Engineer: The target is a bacterial mRNA interferase: MKEQFDIWLVNLNPARGTEPGKIRPSVIIQTNLLNQVGHPSTLICPITSQISEDENILRVKVDQKETGLDQDSEILVDQIRALDNRRFLEKLGKISKEKALELQEKLKALMDF

The starting minibinder is: SIREELEAARTYAERIAAARRIGRRRGLSDDEKAAYAATAILLDLEEAGFDDEFLERSIRSIKAAGAIKRAQ

Analyst: Every structure and binding outcome here is a computed prediction, with no assay behind it.

Engineer: The first trial is R10K+L42Y+A65Y. Binder Arg10 has no steady contact, Leu42 grazes target Leu43, Ile80 and Ala82, and Ala65 meets target Leu33 and Leu34. Does this improve affinity?

Analyst: Yes, predicted affinity improves, making this the parent sequence. Tyr42 lies against target Leu43, Ile80, Arg81 and Ala82, with a backbone-to-backbone hydrogen bond to Ala82. Tyr65 keeps both leucine contacts, and Lys10 makes none. Binder Thr39 gains target His39, while binder Ile68 loses target Leu33. The rings probably cover these largely nonpolar patches better, though neither can be credited alone.

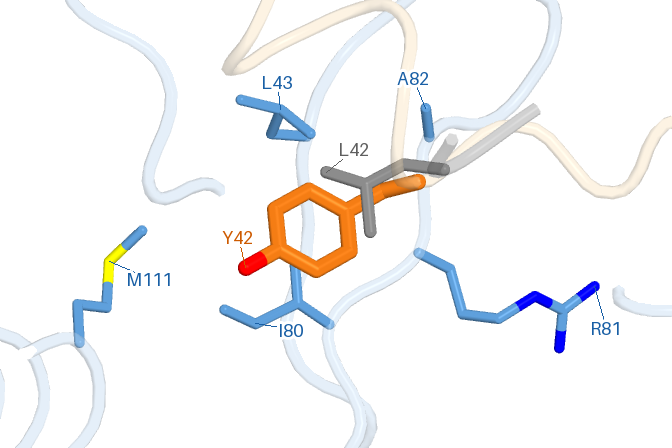
L42Y beside target Leu43, Ile80, Arg81 and Ala82, with the old side chain gray, the new one orange and target residues blue. These views use one predicted model apiece and draw its polar contacts as dashes; the text counts only contacts that most of the models share.

Engineer: Y42L+F50D+Y65A replaces both tyrosines and binder Phe50, which rests against target Asp84. Would that be a step backward?

Analyst: Yes, predicted binding worsens sharply, and the binder cannot be placed reliably. Besides losing the rings, it may suffer repulsion between its Asp50 and target Asp84.

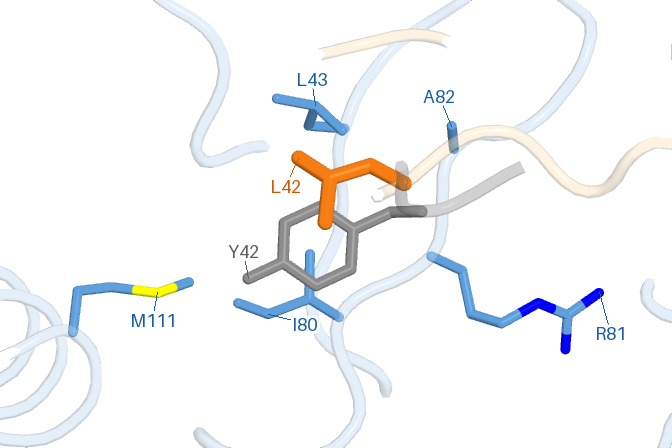
Y42L with target Leu43, Ile80, Arg81 and Ala82.

Engineer: Y42Q+E47K+F54L changes binder Tyr42, Glu47, which forms a salt bridge with target Arg87, and Phe54, which covers target Pro40 and Ser41. Is this variant worse than the parent sequence?

Analyst: Yes, it is predicted to be far worse, with no dependable structure. Lysine would put a positive charge beside target Arg87, and two aromatic contacts go at once.

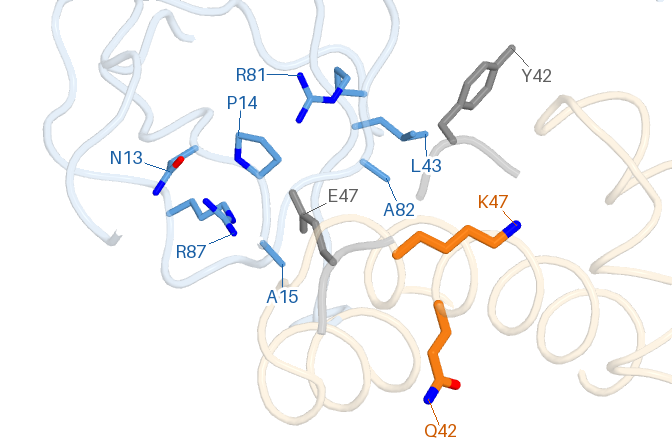
Y42Q+E47K overlaid on the parent's pose, near target Leu43, Ala82 and Arg87.

Engineer: Y42K+E47A+Q72E changes the same tyrosine and salt bridge, plus binder Gln72, which brushes target Leu33. Does affinity improve?

Analyst: No, predicted affinity drops steeply, and the binding position is uncertain. Alanine cannot form the salt bridge, and lysine probably suits the nonpolar patch poorly.

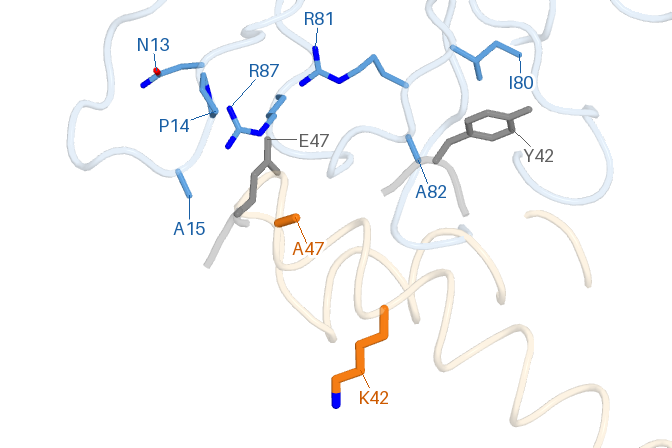
Y42K+E47A overlaid on the parent's pose, near target Ile80, Ala82 and Arg87.

Engineer: Consider A38P+R57N+Q72N. Binder Ala38 grazes target Leu43, Arg57 leans on target Pro40, and Gln72 skims target Leu33. A step backward?

Analyst: Yes, a long one in the prediction, leaving no trustworthy complex. Proline may distort the helix carrying binder Tyr42, and asparagine has less reach than arginine.

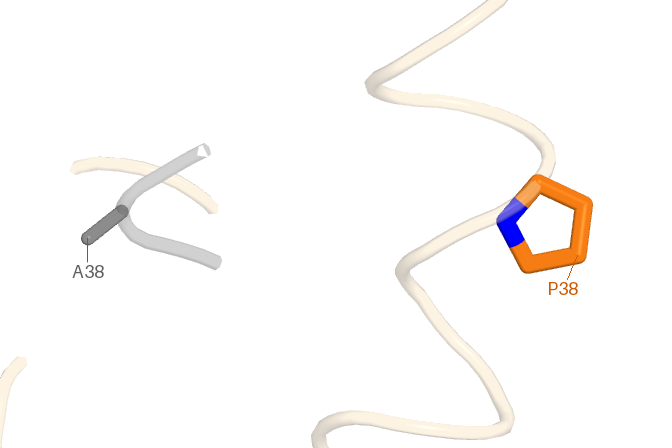
A38P overlaid on the parent's pose, with no target residue close enough to draw.

Engineer: Y42L+S58A+Y65A replaces both tyrosines and binder Ser58, which lightly touches target His39 and Pro40. Is it worse?

Analyst: Yes, modelled binding is far worse, and no position is convincing. Since the serine contributes little contact, I suspect the missing rings.

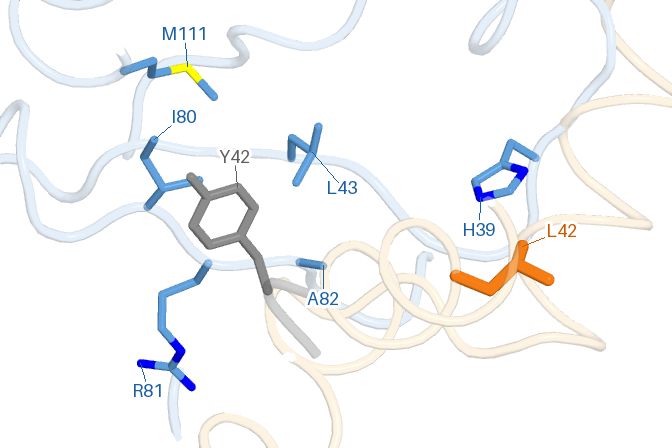
Y42L overlaid on the parent's pose, near target Leu43, Ile80 and Ala82.

Engineer: In L43I+E47Y+R57M, binder Leu43 gives up its fit against target Ala82, Glu47 its pairing with target Arg87, and Arg57 its place on target Pro40. Does affinity improve?

Analyst: No, computed affinity falls a long way, and the arrangement is unresolved. Tyrosine cannot balance the charge of target Arg87, though the other edits may also cost something.

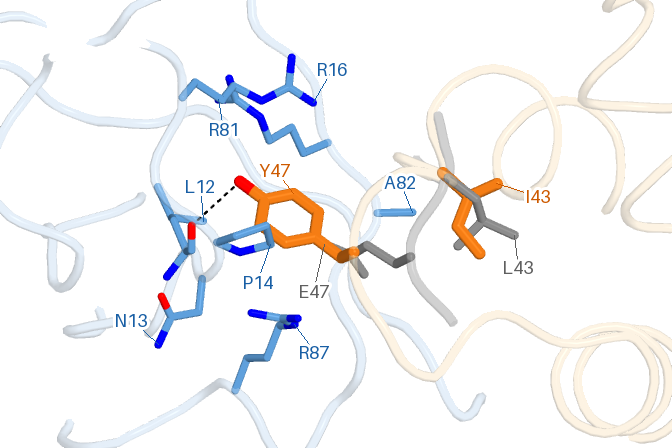
E47Y and L43I with target Arg16, Ala82 and Arg87.

Engineer: Y12R+Y42L+Y65A replaces the two interface tyrosines and binder Tyr12, which has no lasting target contact. Would that set us back?

Analyst: Yes, predicted binding worsens greatly, without a credible placement. The interface rings are again the common factor, although Arg12 could also disturb the binder's fold.

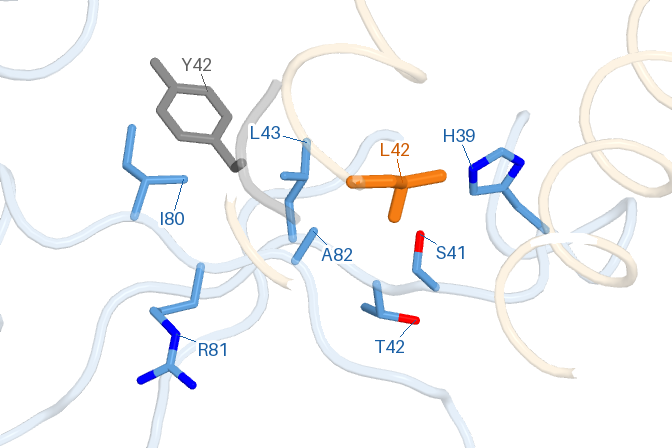
Y42L overlaid on the parent's pose, near target Leu43, Ile80 and Ala82.

Engineer: Y42L+F50R+A64K changes binder Tyr42, Phe50 beside target Asp84, and Ala64 against target Val37. Is this one worse?

Analyst: Yes, far worse by prediction, and its position is in doubt. Arginine could in principle pair with target Asp84, but that possibility does not rescue a variant that loses two rings and may crowd target Val37.

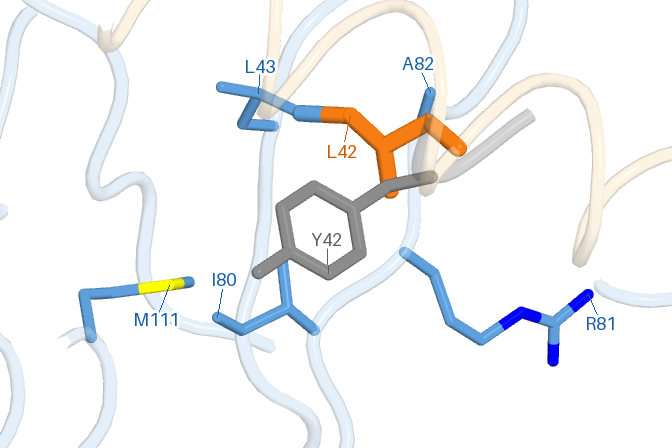
Y42L with target Leu43, Ile80, Ala82 and Met111.

Engineer: Next is F54I+R57I+K69V. Binder Phe54 and Arg57 share target Pro40, Phe54 also reaches target Ser41, and Lys69 lies along target Leu33. Does affinity improve?

Analyst: No, expected affinity drops heavily, with no reliable complex. These shorter, beta-branched side chains may fall short of the target and suit a helix less well.

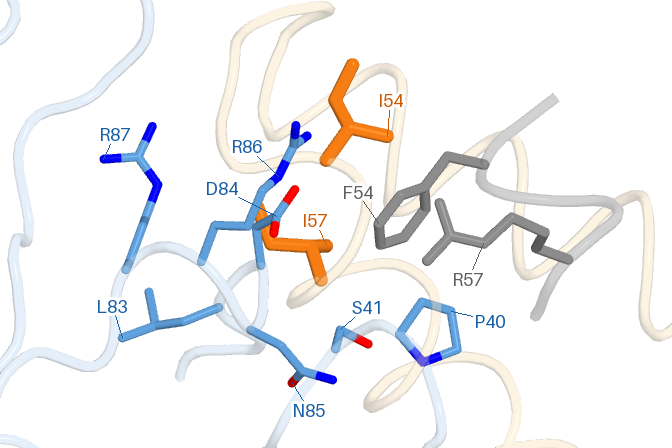
F54I and R57I overlaid on the parent's pose, near target Pro40 and Ser41.

Engineer: Take E46V+S61Y+K69Y. Binder Glu46 has no stable contact, Ser61 hydrogen-bonds to target His39, and Lys69 meets target Leu33. A step backward?

Analyst: Yes, predicted binding is much poorer, and the binder has no clear seat. Tyrosine is probably too large to preserve the serine's close hydrogen bond.

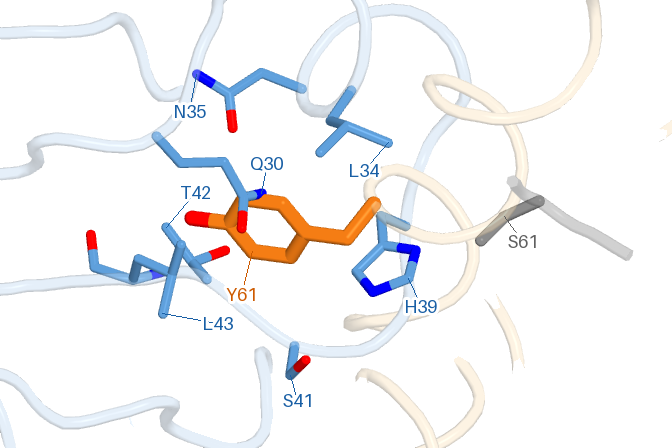
S61Y overlaid on the parent's pose, near target Leu34, His39 and Ser41.

Engineer: In I16L+T39I+F50W, binder Ile16 has no steady contact, Thr39 sits against target His39 and Leu43, and Phe50 against target Asp84. Is the variant worse?

Analyst: Yes, it is predicted to be worse. Leu16 grazes target Asp112, Ile39 keeps both partners, and Trp50 adds target Ser41, which binder Phe54 loses. Binder Ala38 gains target Phe113. The contacts do not clearly explain the decline, though losing threonine's hydroxyl beside the histidine may matter.

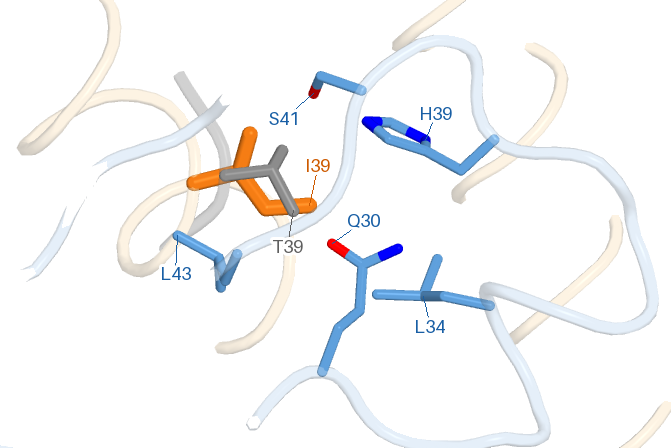
T39I with target His39, Ser41 and Leu43.

Engineer: How about I16Y+I41M+I62V? Binder Ile16 and Ile41 have no consistent contacts, while Ile62 presses on target His39. Does affinity improve?

Analyst: Yes, predicted affinity improves, and this becomes the parent sequence. Tyr16 and Met41 make no steady contact in this structure, and Val62 only brushes target Leu34 and His39, so the contacts leave the gain unexplained.

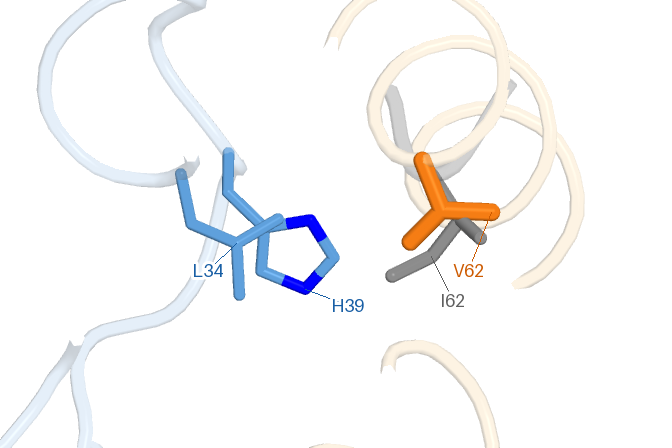
I62V with target Leu34 and His39.

Engineer: L43Y+E47W+Q72W replaces binder Leu43 against target Ala82, Glu47 paired with target Arg87, and Gln72 at the edge of target Leu33. Would that be a step backward?

Analyst: Yes, modelled binding worsens severely, and the placement is unreliable. The salt bridge cannot form, and the added bulk may not fit.

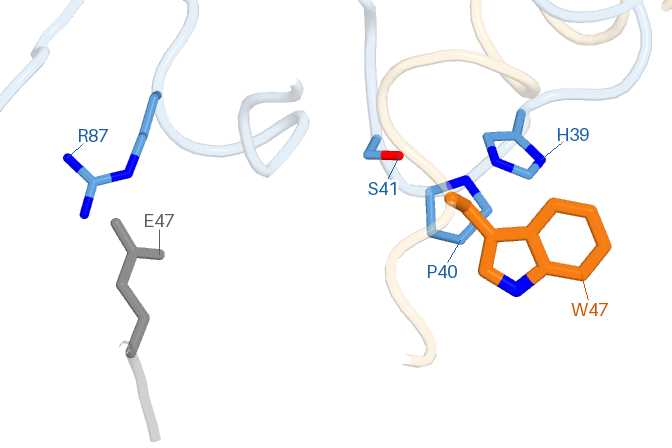
E47W overlaid on the parent's pose, near target Pro40, Ser41 and Arg87.

Engineer: F54V+R57E+S58V changes three binder residues around target Pro40, with Phe54 and Arg57 firmly against it and Ser58 just touching. Is it worse?

Analyst: Yes, the prediction is far worse, with no settled arrangement. Valine and glutamate probably cover the proline less well than a broad ring and a long side chain.

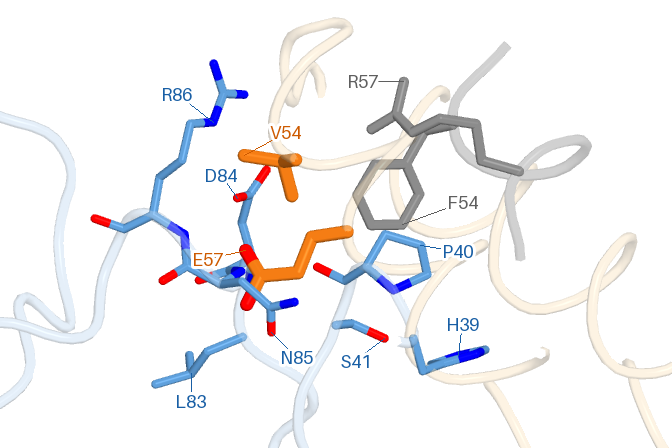
F54V and R57E overlaid on the parent's pose, near target His39, Pro40 and Ser41.

Engineer: In A38K+E46T+A71S, binder Ala38 skims target Leu43, while Glu46 and Ala71 have no steady partners. Does affinity improve?

Analyst: Yes, computed affinity improves, giving a new parent sequence. Lys38 reaches target Met111, and binder Asp44 now rests against target Arg16. Thr46 and Ser71 make no lasting contact. Lysine's hydrocarbon stem plausibly suits the methionine, but its contribution is not isolated.

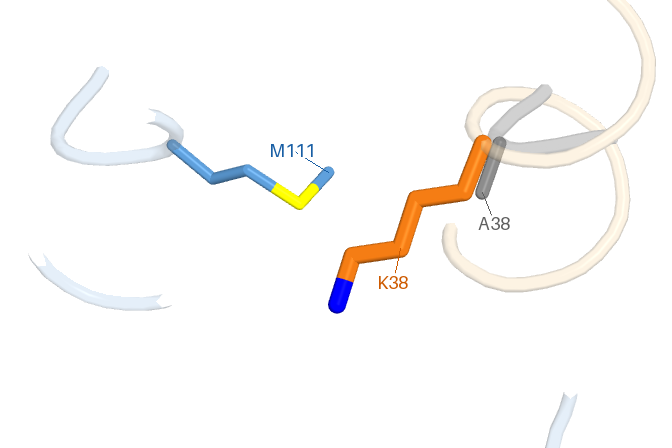
A38K with target Met111.

Engineer: Consider Y16N+S61Y+Y65L. Binder Tyr16 now lies against target Phe113, Ser61 bonds to target His39, and Tyr65 covers target Leu33 and Leu34. A step backward?

Analyst: Yes, a large predicted one, without a believable complex. Two aromatic contacts are removed, and tyrosine may again crowd target His39.

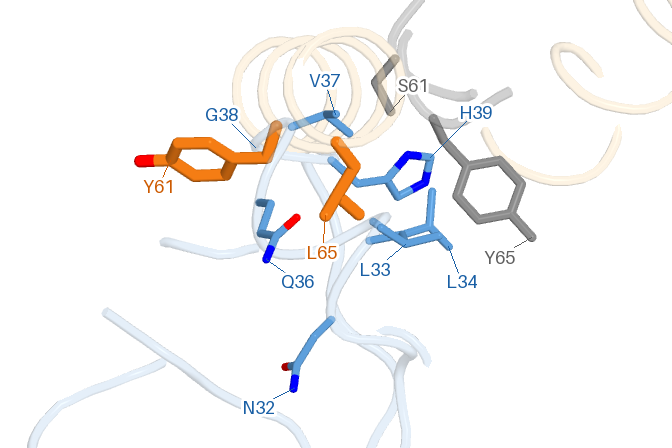
Y65L and S61Y overlaid on the parent's pose, near target Leu33, Leu34 and His39.

Engineer: Y16I+A19L+V62I changes binder Tyr16 on target Phe113, Ala19 with no steady contact, and Val62 grazing target Leu34 and His39. Is this worse?

Analyst: Yes, expected binding is far worse, and the position is uncertain. Earlier parents tolerate both isoleucines, so Leu19 may strain the fold, or this sequence may depend more on its Tyr16.

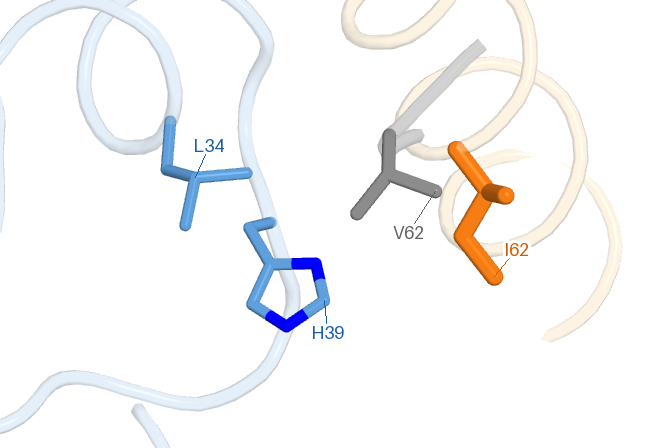
V62I with target Leu34 and His39.

Engineer: Y16I+Y42L+Y65A replaces the binder tyrosines facing target Phe113, the Leu43 and Ala82 patch that now includes Met111, and Leu33 and Leu34. Does affinity improve?

Analyst: No, predicted affinity drops sharply, with no dependable placement. Smaller side chains probably leave all three patches less well covered.

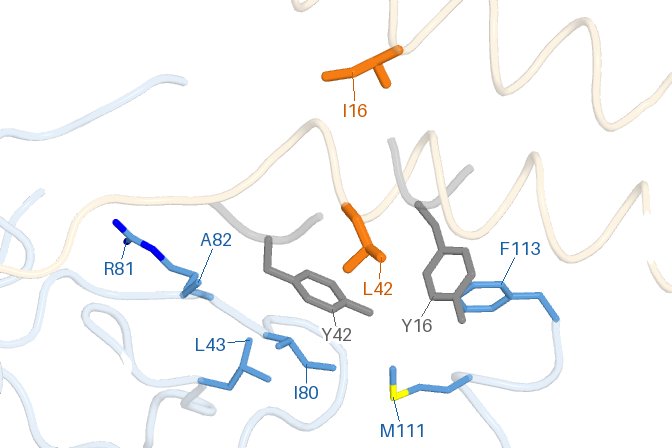
Y42L and Y16I overlaid on the parent's pose, near target Leu43, Ala82, Met111 and Phe113.

Engineer: Which design comes out best?

Analyst: The one carrying R10K+L42Y+A65Y, I16Y+I41M+I62V and A38K+E46T+A71S. It is predicted to bind far better than the start, with a confidently modelled interface: SIREELEAAKTYAERYAAARRIGRRRGLSDDEKAAYAKTAMYLDLTEAGFDDEFLERSIRSVKAYGAIKRSQ

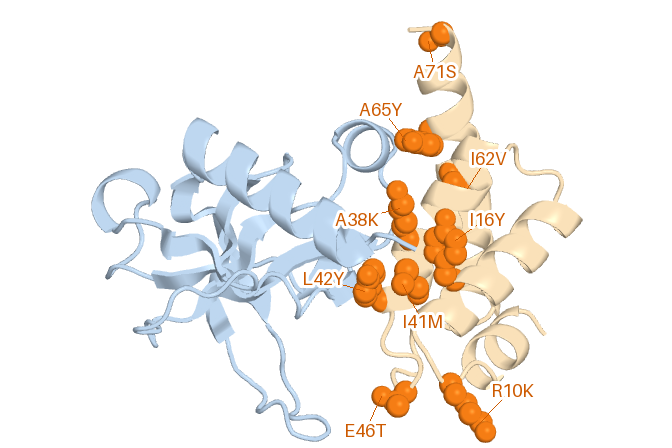
The whole final complex, with the target pale blue, the binder pale orange and side chains that differ from the start as orange spheres.

Engineer: What does this target want from a binder?

Analyst: The predictions favor broad side chains over its nonpolar patches: binder Tyr42 on the target's Leu43 and Ile80 to Ala82, Tyr65 on target Leu33 and Leu34, and Phe54 with the long Arg57 on target Pro40. In the final design, binder Tyr16 and Met41 also cover target Phe113, Lys38 reaches target Met111, and Phe50 meets target Asp84.

They favor small hydroxyl side chains near target His39, where binder Thr39 and Ser61 both end up hydrogen-bonded, and an acid at binder position 47 opposite target Arg87.

They disfavor shrinking the aromatic contacts, removing that acid, adding bulk at binder position 61, and placing proline in the helix at position 38. Because every trial combines edits, each single-position preference remains an inference.